# Mutating a minibinder against an ester cyclase

The target is an ester cyclase from the Terrabacteria group, or possibly one domain of it.

Target sequence: MSVEENKAILRHKHVEELFNKGNLAVADEIISPDYVYHRAAGEVKGPEGVKQMVTTLRTAFPDVHFTIEDIVAEGENVAVRYTWTGIHRGEYMGIAPTGKQINMPMAGFYRFVGGKEVEVVTYSDMLNFFQQLGVSPPGQ

Starting minibinder sequence: SDAEQRKVLDEVEEMMRTGEVPLEDAWAKAMRLYRKLKAAKEAGLETPESAEMLRKVEEDLSTLYYAMT

Modelled complex:
Amino acid sequence: MSVEENKAILRHKHVEELFNKGNLAVADEIISPDYVYHRAAGEVKGPEGVKQMVTTLRTAFPDVHFTIEDIVAEGENVAVRYTWTGIHRGEYMGIAPTGKQINMPMAGFYRFVGGKEVEVVTYSDMLNFFQQLGVSPPGQ
Amino acid sequence: SDAEQRKVLDEVEEMMRTGEVPLEDAWAKAMRLYRKLKAAKEAGLETPESAEMLRKVEEDLSTLYYAMT
Repeated sequence: MSVEENKAILRHKHVEELFNKGNLAVADEIISPDYVYHRAAGEVKGPEGVKQMVTTLRTAFPDVHFTIEDIVAEGENVAVRYTWTGIHRGEYMGIAPTGKQINMPMAGFYRFVGGKEVEVVTYSDMLNFFQQLGVSPPGQ
Repeated sequence: SDAEQRKVLDEVEEMMRTGEVPLEDAWAKAMRLYRKLKAAKEAGLETPESAEMLRKVEEDLSTLYYAMT
């Protein structure tokens, strides 16, 4: 697949249909069964792992919206800088709903094989996230 | 029950010790336990064991917070 095709998949299927609209069936189209999403201390695997991640996010932030700020691609890789917003209305990371509006910059690196995502690494500022929710260590 | 809550606390501390799962997962489990223990304390239902567990989970949450930030 071309870099332009991979960018289009990320923009239109991954961000718009899957995350912004909650069309979970899209995960079966664009996520490899061998998919691994690397986070700070662990991994999300396969289309079902992605569906669960999307469901958890959208349940906690029903108005969640991802905006692509920059997107570049070379070879099999697409790198994206994006921002997501939403109001914290459900439990997320064990945190009871706070009602706070969040605005979270993120970056991600997506590797594609045969038009499917096979590997992702993302980066975000967790201190900023906790501060926006008003969360600090207990006993502080 | 105290026994069920102790088991959850042990699981959180095992997750932290081994590093085999995401820190966010350990945090979420610890935070859910914390909320239950805190609610019981505020309702006047705290036991000596649940008070100790509350102190320990508060320490664990602090550790996880600084590891994640």

All structures and binding effects described here are predicted by computation, and none has been measured experimentally.

## Round 1: M31L, R32E and E58G

In binder helix 2, M31 rests against target G94 and I95, and R32 forms a salt bridge with target E91. In helix 3, E58 touches target P138.

The three mutations are predicted to be very harmful, so the starting design remains the running best. No reliable complex emerges. Placing a negative charge opposite target E91 is a plausible cause, although glycine may also loosen helix 3.

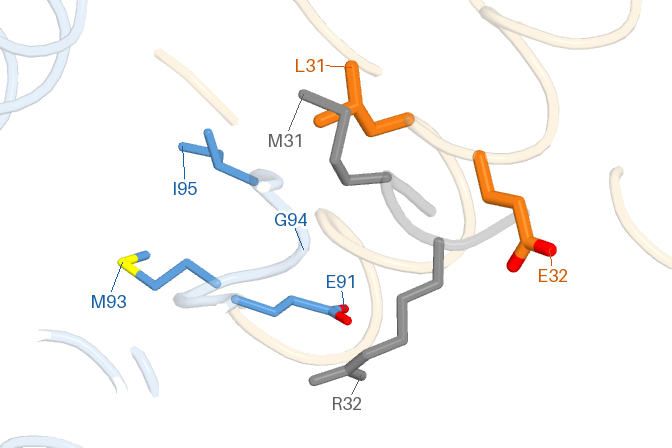
M31L and R32E beside target E91, M93, G94 and I95, with old side chains in gray, new ones in orange and target residues in blue. Throughout, dashed lines are the polar contacts of just the one model drawn; the text goes by what most predictions agree on, which may be fewer bonds.

## Round 2: P22S and Y66L

Binder P22, in the loop before helix 2, lies against target A41 and G42. Y66, in helix 3, contacts target P137.

By the score, this variant is inferior and is set aside. S22 makes hydrogen bonds to the backbone of target A41 and G42, while L66 has no persistent partner. The new bonds may not repay the loss of proline's rigidity or of the aromatic contact.

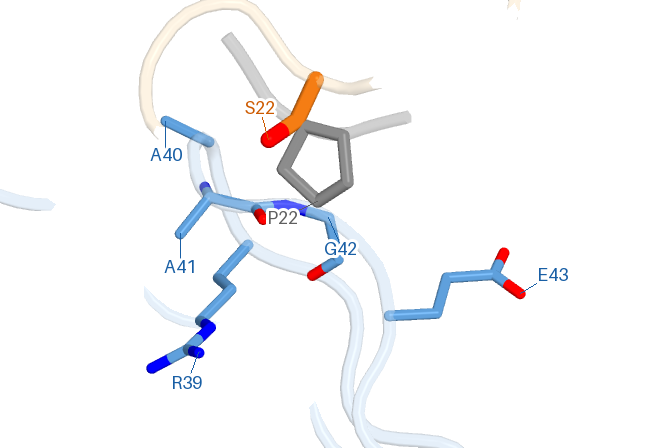
P22S with target residues R39 to E43.

## Round 3: L23I, R32L and L61I

Binder L23 touches target A41 from the start of helix 2, R32 pairs with target E91, and L61 in helix 3 meets target P138.

The combination is predicted to be harmful and is dropped. I61 still reaches target P138, but I23 loses steady contact, and L32 trades the salt bridge for a contact with target G94. The missing charge pair is one likely cost.

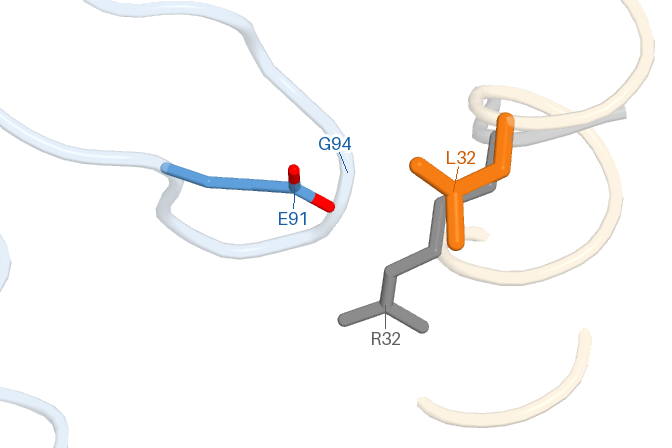
R32L near target E91 and G94.

## Round 4: A28G, R32M and Y65L

Binder A28 sits against target M93, one helical turn before R32 and its bridge to target E91. Y65, in helix 3, spans target L127, F130, S136 and P137.

The result is far inferior by the score, leaving the running best unchanged. Its placement on the target is uncertain. Each mutation removes something potentially useful: a helix-favoring methyl group, a positive charge or a broad ring.

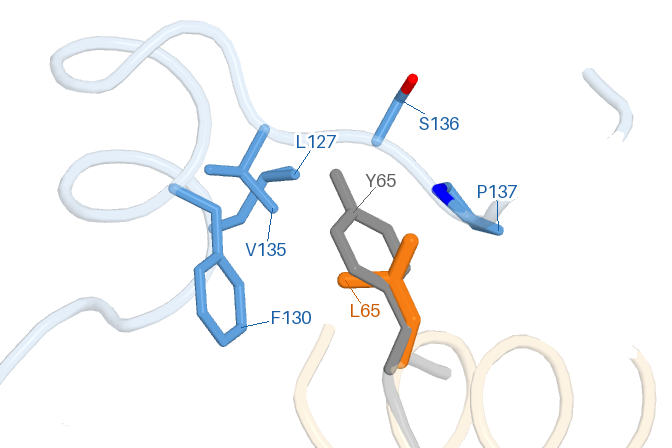
Y65L, overlaid on the earlier design's pose, with target L127, F130, V135, S136 and P137.

## Round 5: P22L, R32H and R35K

Binder P22 contacts target A41 and G42, while R32 and R35 both form salt bridges with target E91. R35 also touches target A96 and donates a hydrogen bond to the backbone of target G94.

These changes are predicted to be strongly harmful and are discarded. No dependable binding geometry is found. Histidine is short and mostly uncharged, and lysine offers fewer hydrogen bonds than arginine, so the polar network may fail, though P22L could contribute.

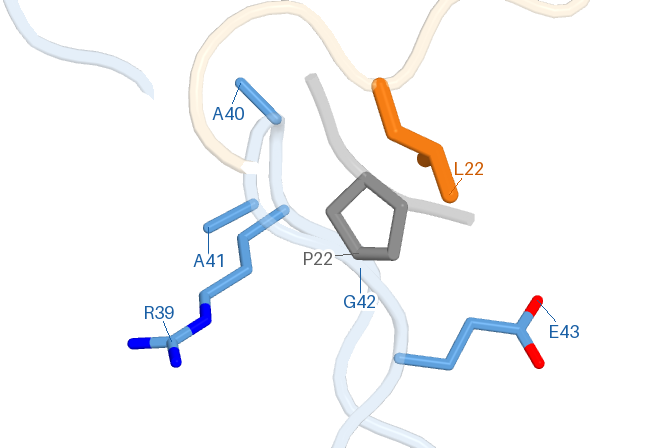
P22L alongside target residues R39 to E43.

## Round 6: W27Y and T69L

Binder W27, in helix 2, contacts target M93, F130 and V135 and hydrogen-bonds to the M93 backbone. The binder's terminal T69 touches target M126, L127 and F130.

The pair is predicted to be helpful and becomes the running best. Y27 lies against target M93, I95 and F130, giving up the hydrogen bond and the V135 contact. L69 keeps threonine's three partners, while binder Y65 loses target L127. Leucine probably suits this nonpolar patch better than threonine, and the smaller ring may fit more easily, but their contributions cannot be separated.

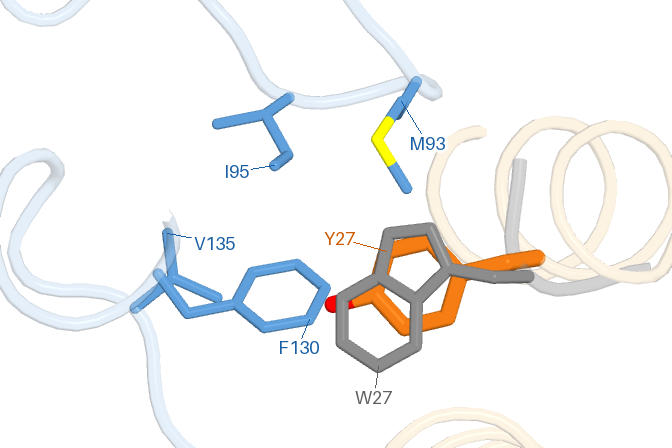
W27Y among target M93, I95, F130 and V135.

## Round 7: K29P and Y34K

Both positions belong to binder helix 2, where K29 has no regular target partner and Y34 rests on target P138.

This design is inferior by the score and is not kept. Neither new residue holds a contact. Binder E24 moves from target M93 to A41, gaining a backbone hydrogen bond, and binder S62 replaces E58 against target P138. Binder Y27 loses target I95. Proline may distort the helix, compounding the loss of the ring at 34.

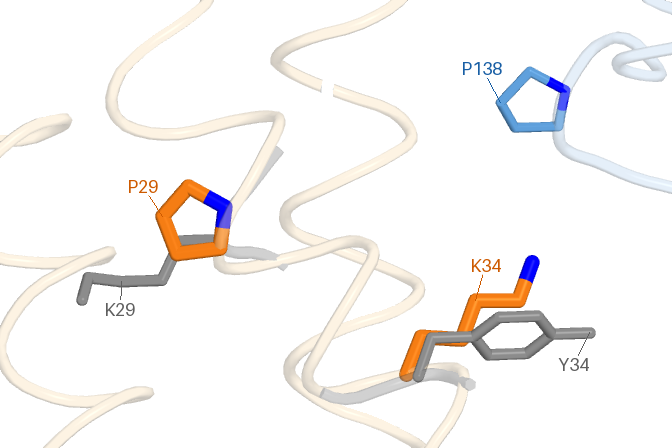
Y34K and K29P, shown with target P138.

## Round 8: P22M, E58I and Y65I

In the running best, binder P22 touches target G42, E58 touches target P138, and Y65 covers target F130, S136 and P137.

A large harmful effect is predicted, and the variant is rejected. The model cannot place it with confidence. Isoleucine probably cannot cover the surface that tyrosine does, but the other mutations may share the blame.

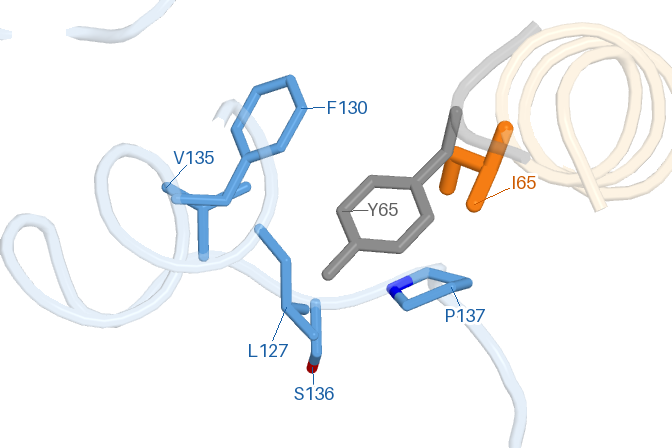
Y65I, superimposed on the earlier design's pose, with target L127, F130, V135, S136 and P137.

## Round 9: E24G and Y65I

Binder E24, early in helix 2, forms a salt bridge with target R39 and touches target M93. Y65 lies over target F130, S136 and P137.

The score places this pair as far inferior, so the running best stands. No trustworthy complex is obtained. The recurrence of Y65I strengthens the case for a ring there, although E24G also removes a charge pair and may destabilize the helix.

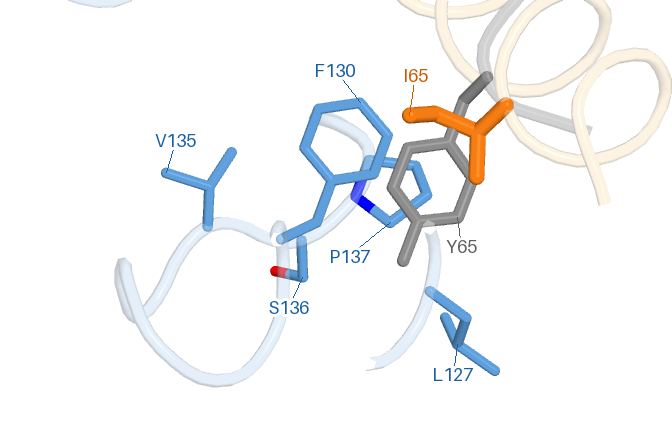
Y65I facing target L127, F130, V135, S136 and P137.

## Round 10: R35L and L69A

Binder R35 engages target E91, G94 and A96, while L69 contacts target M126, L127 and F130.

Together the mutations are predicted to be very harmful, and neither is retained. The binding arrangement is left unresolved. Leucine can supply neither of arginine's polar bonds, and alanine covers little of the nonpolar patch, so two separate anchors probably weaken at once.

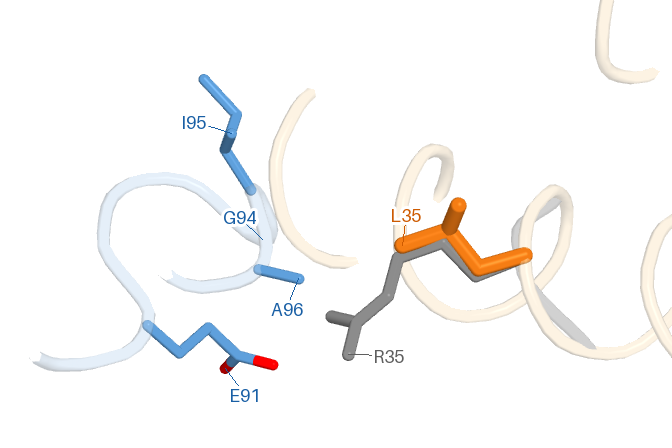
R35L, placed on the earlier design's pose, with target E91, G94, I95 and A96.

## Round 11: E24L and Y34V

Binder E24 pairs with target R39 and touches target M93, and Y34 leans on target P138.

The variant proves far inferior by the score and is abandoned. It has no reliably modelled position. Leucine cannot complement the charge of target R39, and valine, a poor helix former, may be too short to reach target P138.

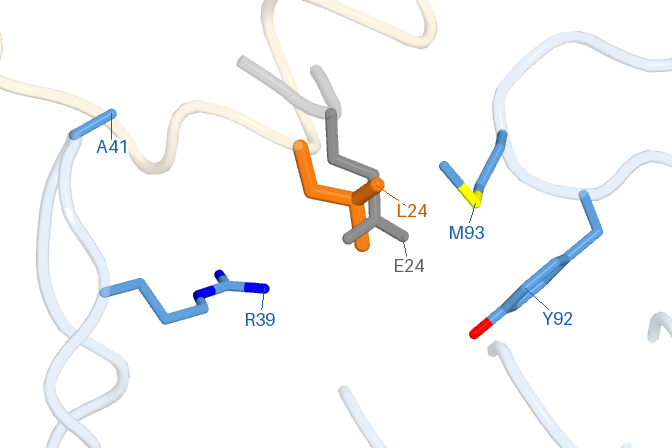
E24L with target R39, A41, Y92 and M93.

## Round 12: D2N, E13D and D60H

Binder D2 and E13 lie in helix 1 and D60 in helix 3. None maintains contact with the target.

The resulting design is superior by the score and takes over as the running best. The new residues also stay off the target, but binder E24 and M68 now touch target A41, with E24 adding a backbone-to-backbone hydrogen bond. Removing two negative charges could alter the electrostatics or the seating of the helices, but the contacts do not show how these mutations act.

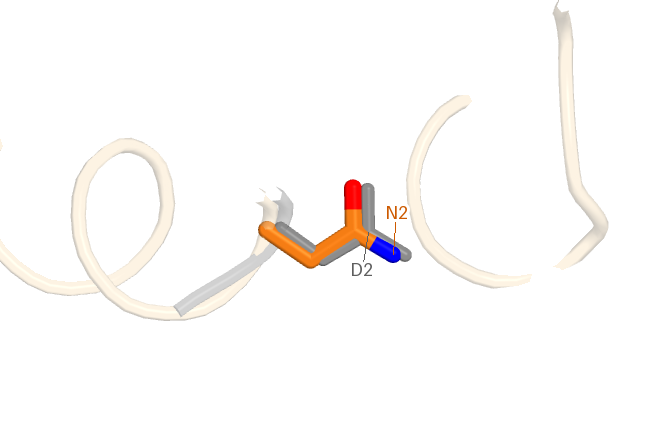
D2N, with no target residue near enough to be drawn.

## Round 13: A28V and Y34I

In binder helix 2, A28 meets target M93 and Y34 meets target P138.

Predicted to be severely harmful, the pair is not carried forward. No convincing complex results. Both replacements branch close to the backbone, which helices tolerate poorly. Valine may also crowd target M93, and isoleucine lacks tyrosine's flat face.

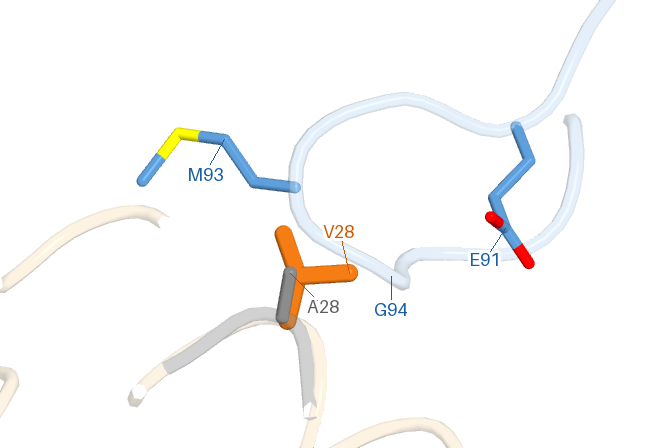
A28V, overlaid on the earlier design's pose, near target E91, M93 and G94.

## Round 14: E24Y and M31N

Binder E24 bridges to target R39, hydrogen-bonds to target A41 through its backbone, and touches both A41 and target M93. M31 lies against target G94 and I95.

This variant is inferior by the score, and the running best holds. Y24 still touches target A41 and M93 but loses both polar bonds. N31 keeps target G94 and gains a hydrogen bond to the M93 backbone, yet loses I95. Binder M68 also leaves target A41. The new bond apparently cannot offset these losses.

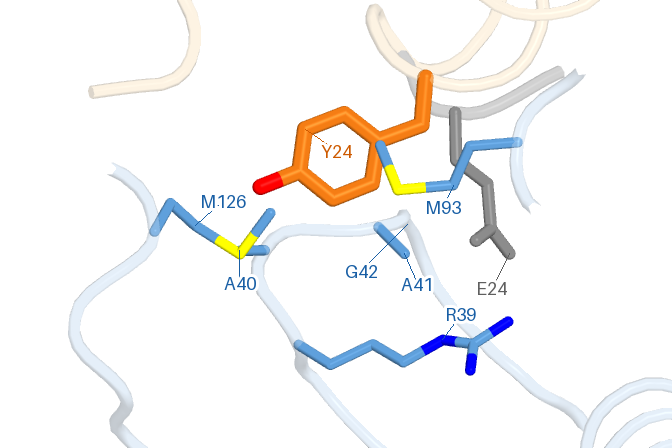
E24Y with target R39, A40, A41, G42, M93 and M126.

## Round 15: P22T, L23P and Y66F

Binder P22 touches target G42, L23 makes a backbone-to-backbone hydrogen bond with target A41, and Y66 contacts target P137.

The predicted effect is strongly harmful, so the set is dropped. The binder's position cannot be established. Proline has no amide hydrogen to donate, and shifting it by one residue may reshape the entry to helix 2. Y66F removes only a hydroxyl group, but is not tested alone.

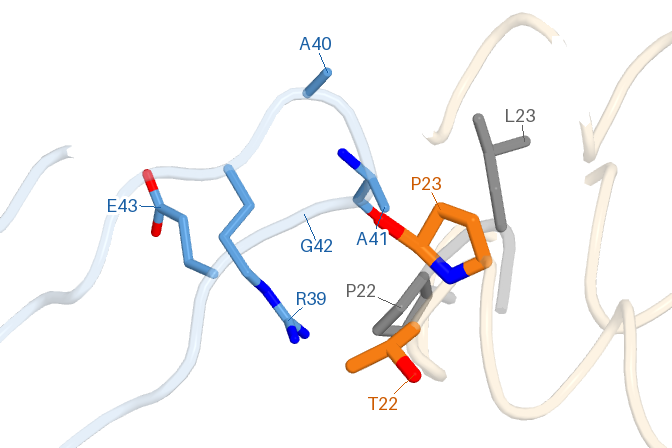
L23P and P22T beside target residues R39 to E43.

## Round 16: L23K, M31F and L69I

Binder L23 bonds through its backbone to target A41, M31 contacts target G94 and I95, and L69 meets target M126, L127 and F130.

By the score the variant is far inferior, and it is discarded. No well-defined complex is predicted. A rigid phenylalanine may not fit where flexible methionine does, although lysine's charge or isoleucine's different shape could also matter.

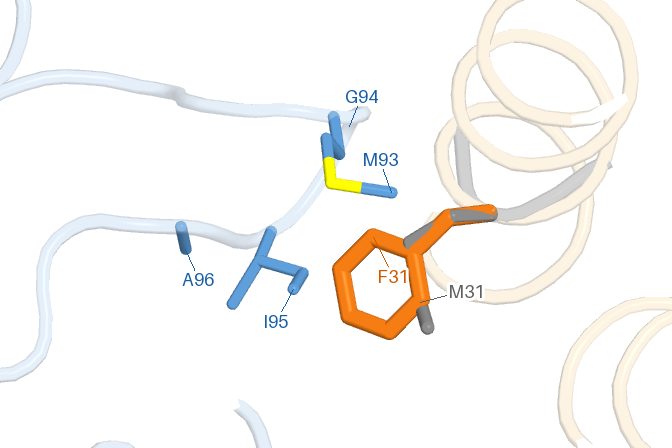
M31F, superimposed on the earlier design's pose, with target M93, G94, I95 and A96.

## The resulting design and what the target favors

The best design overall comes from round 12. It carries W27Y, T69L, D2N, E13D and D60H, is far superior to the start by the score, and has a confidently predicted interface.

Final sequence: SNAEQRKVLDEVDEMMRTGEVPLEDAYAKAMRLYRKLKAAKEAGLETPESAEMLRKVEEHLSTLYYAML

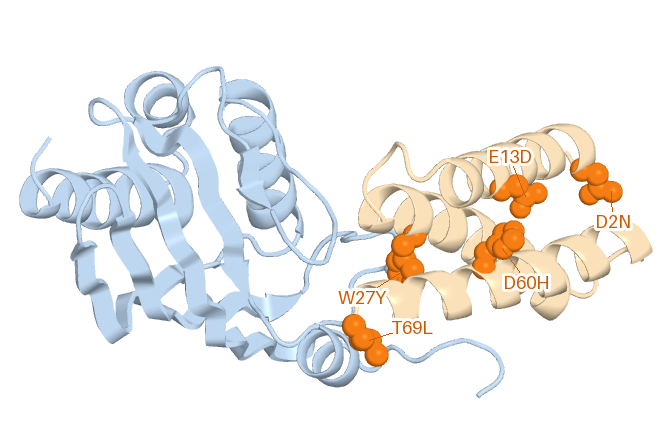
The whole final complex, with the target in pale blue, the binder in pale orange and side chains that differ from the start as orange spheres.

Because every round combines mutations, preferences at single positions are inferences. The predictions favor a nonpolar center, with binder Y27, a small A28 and a flexible M31 against the target loop from M93 to I95. Binder Y27, Y65, M68 and L69 gather around target F130, and L69 extends to target M126 and L127. Tyrosines at binder 34, 65 and 66 offer flat faces to target P137 and P138, supported by binder E58 and L61.

Around this center, the predictions favor complementary charges: arginines at binder 32 and 35 for target E91, and glutamate at binder 24 for target R39. They also favor keeping binder P22 and L23 beside target A41 and G42, where backbones meet.

The predictions disfavor combinations that break these salt bridges, replace the tyrosines with nonaromatic side chains, or put glycine or proline into the helices. An added hydrogen bond is not enough to rescue a variant that gives up other contacts.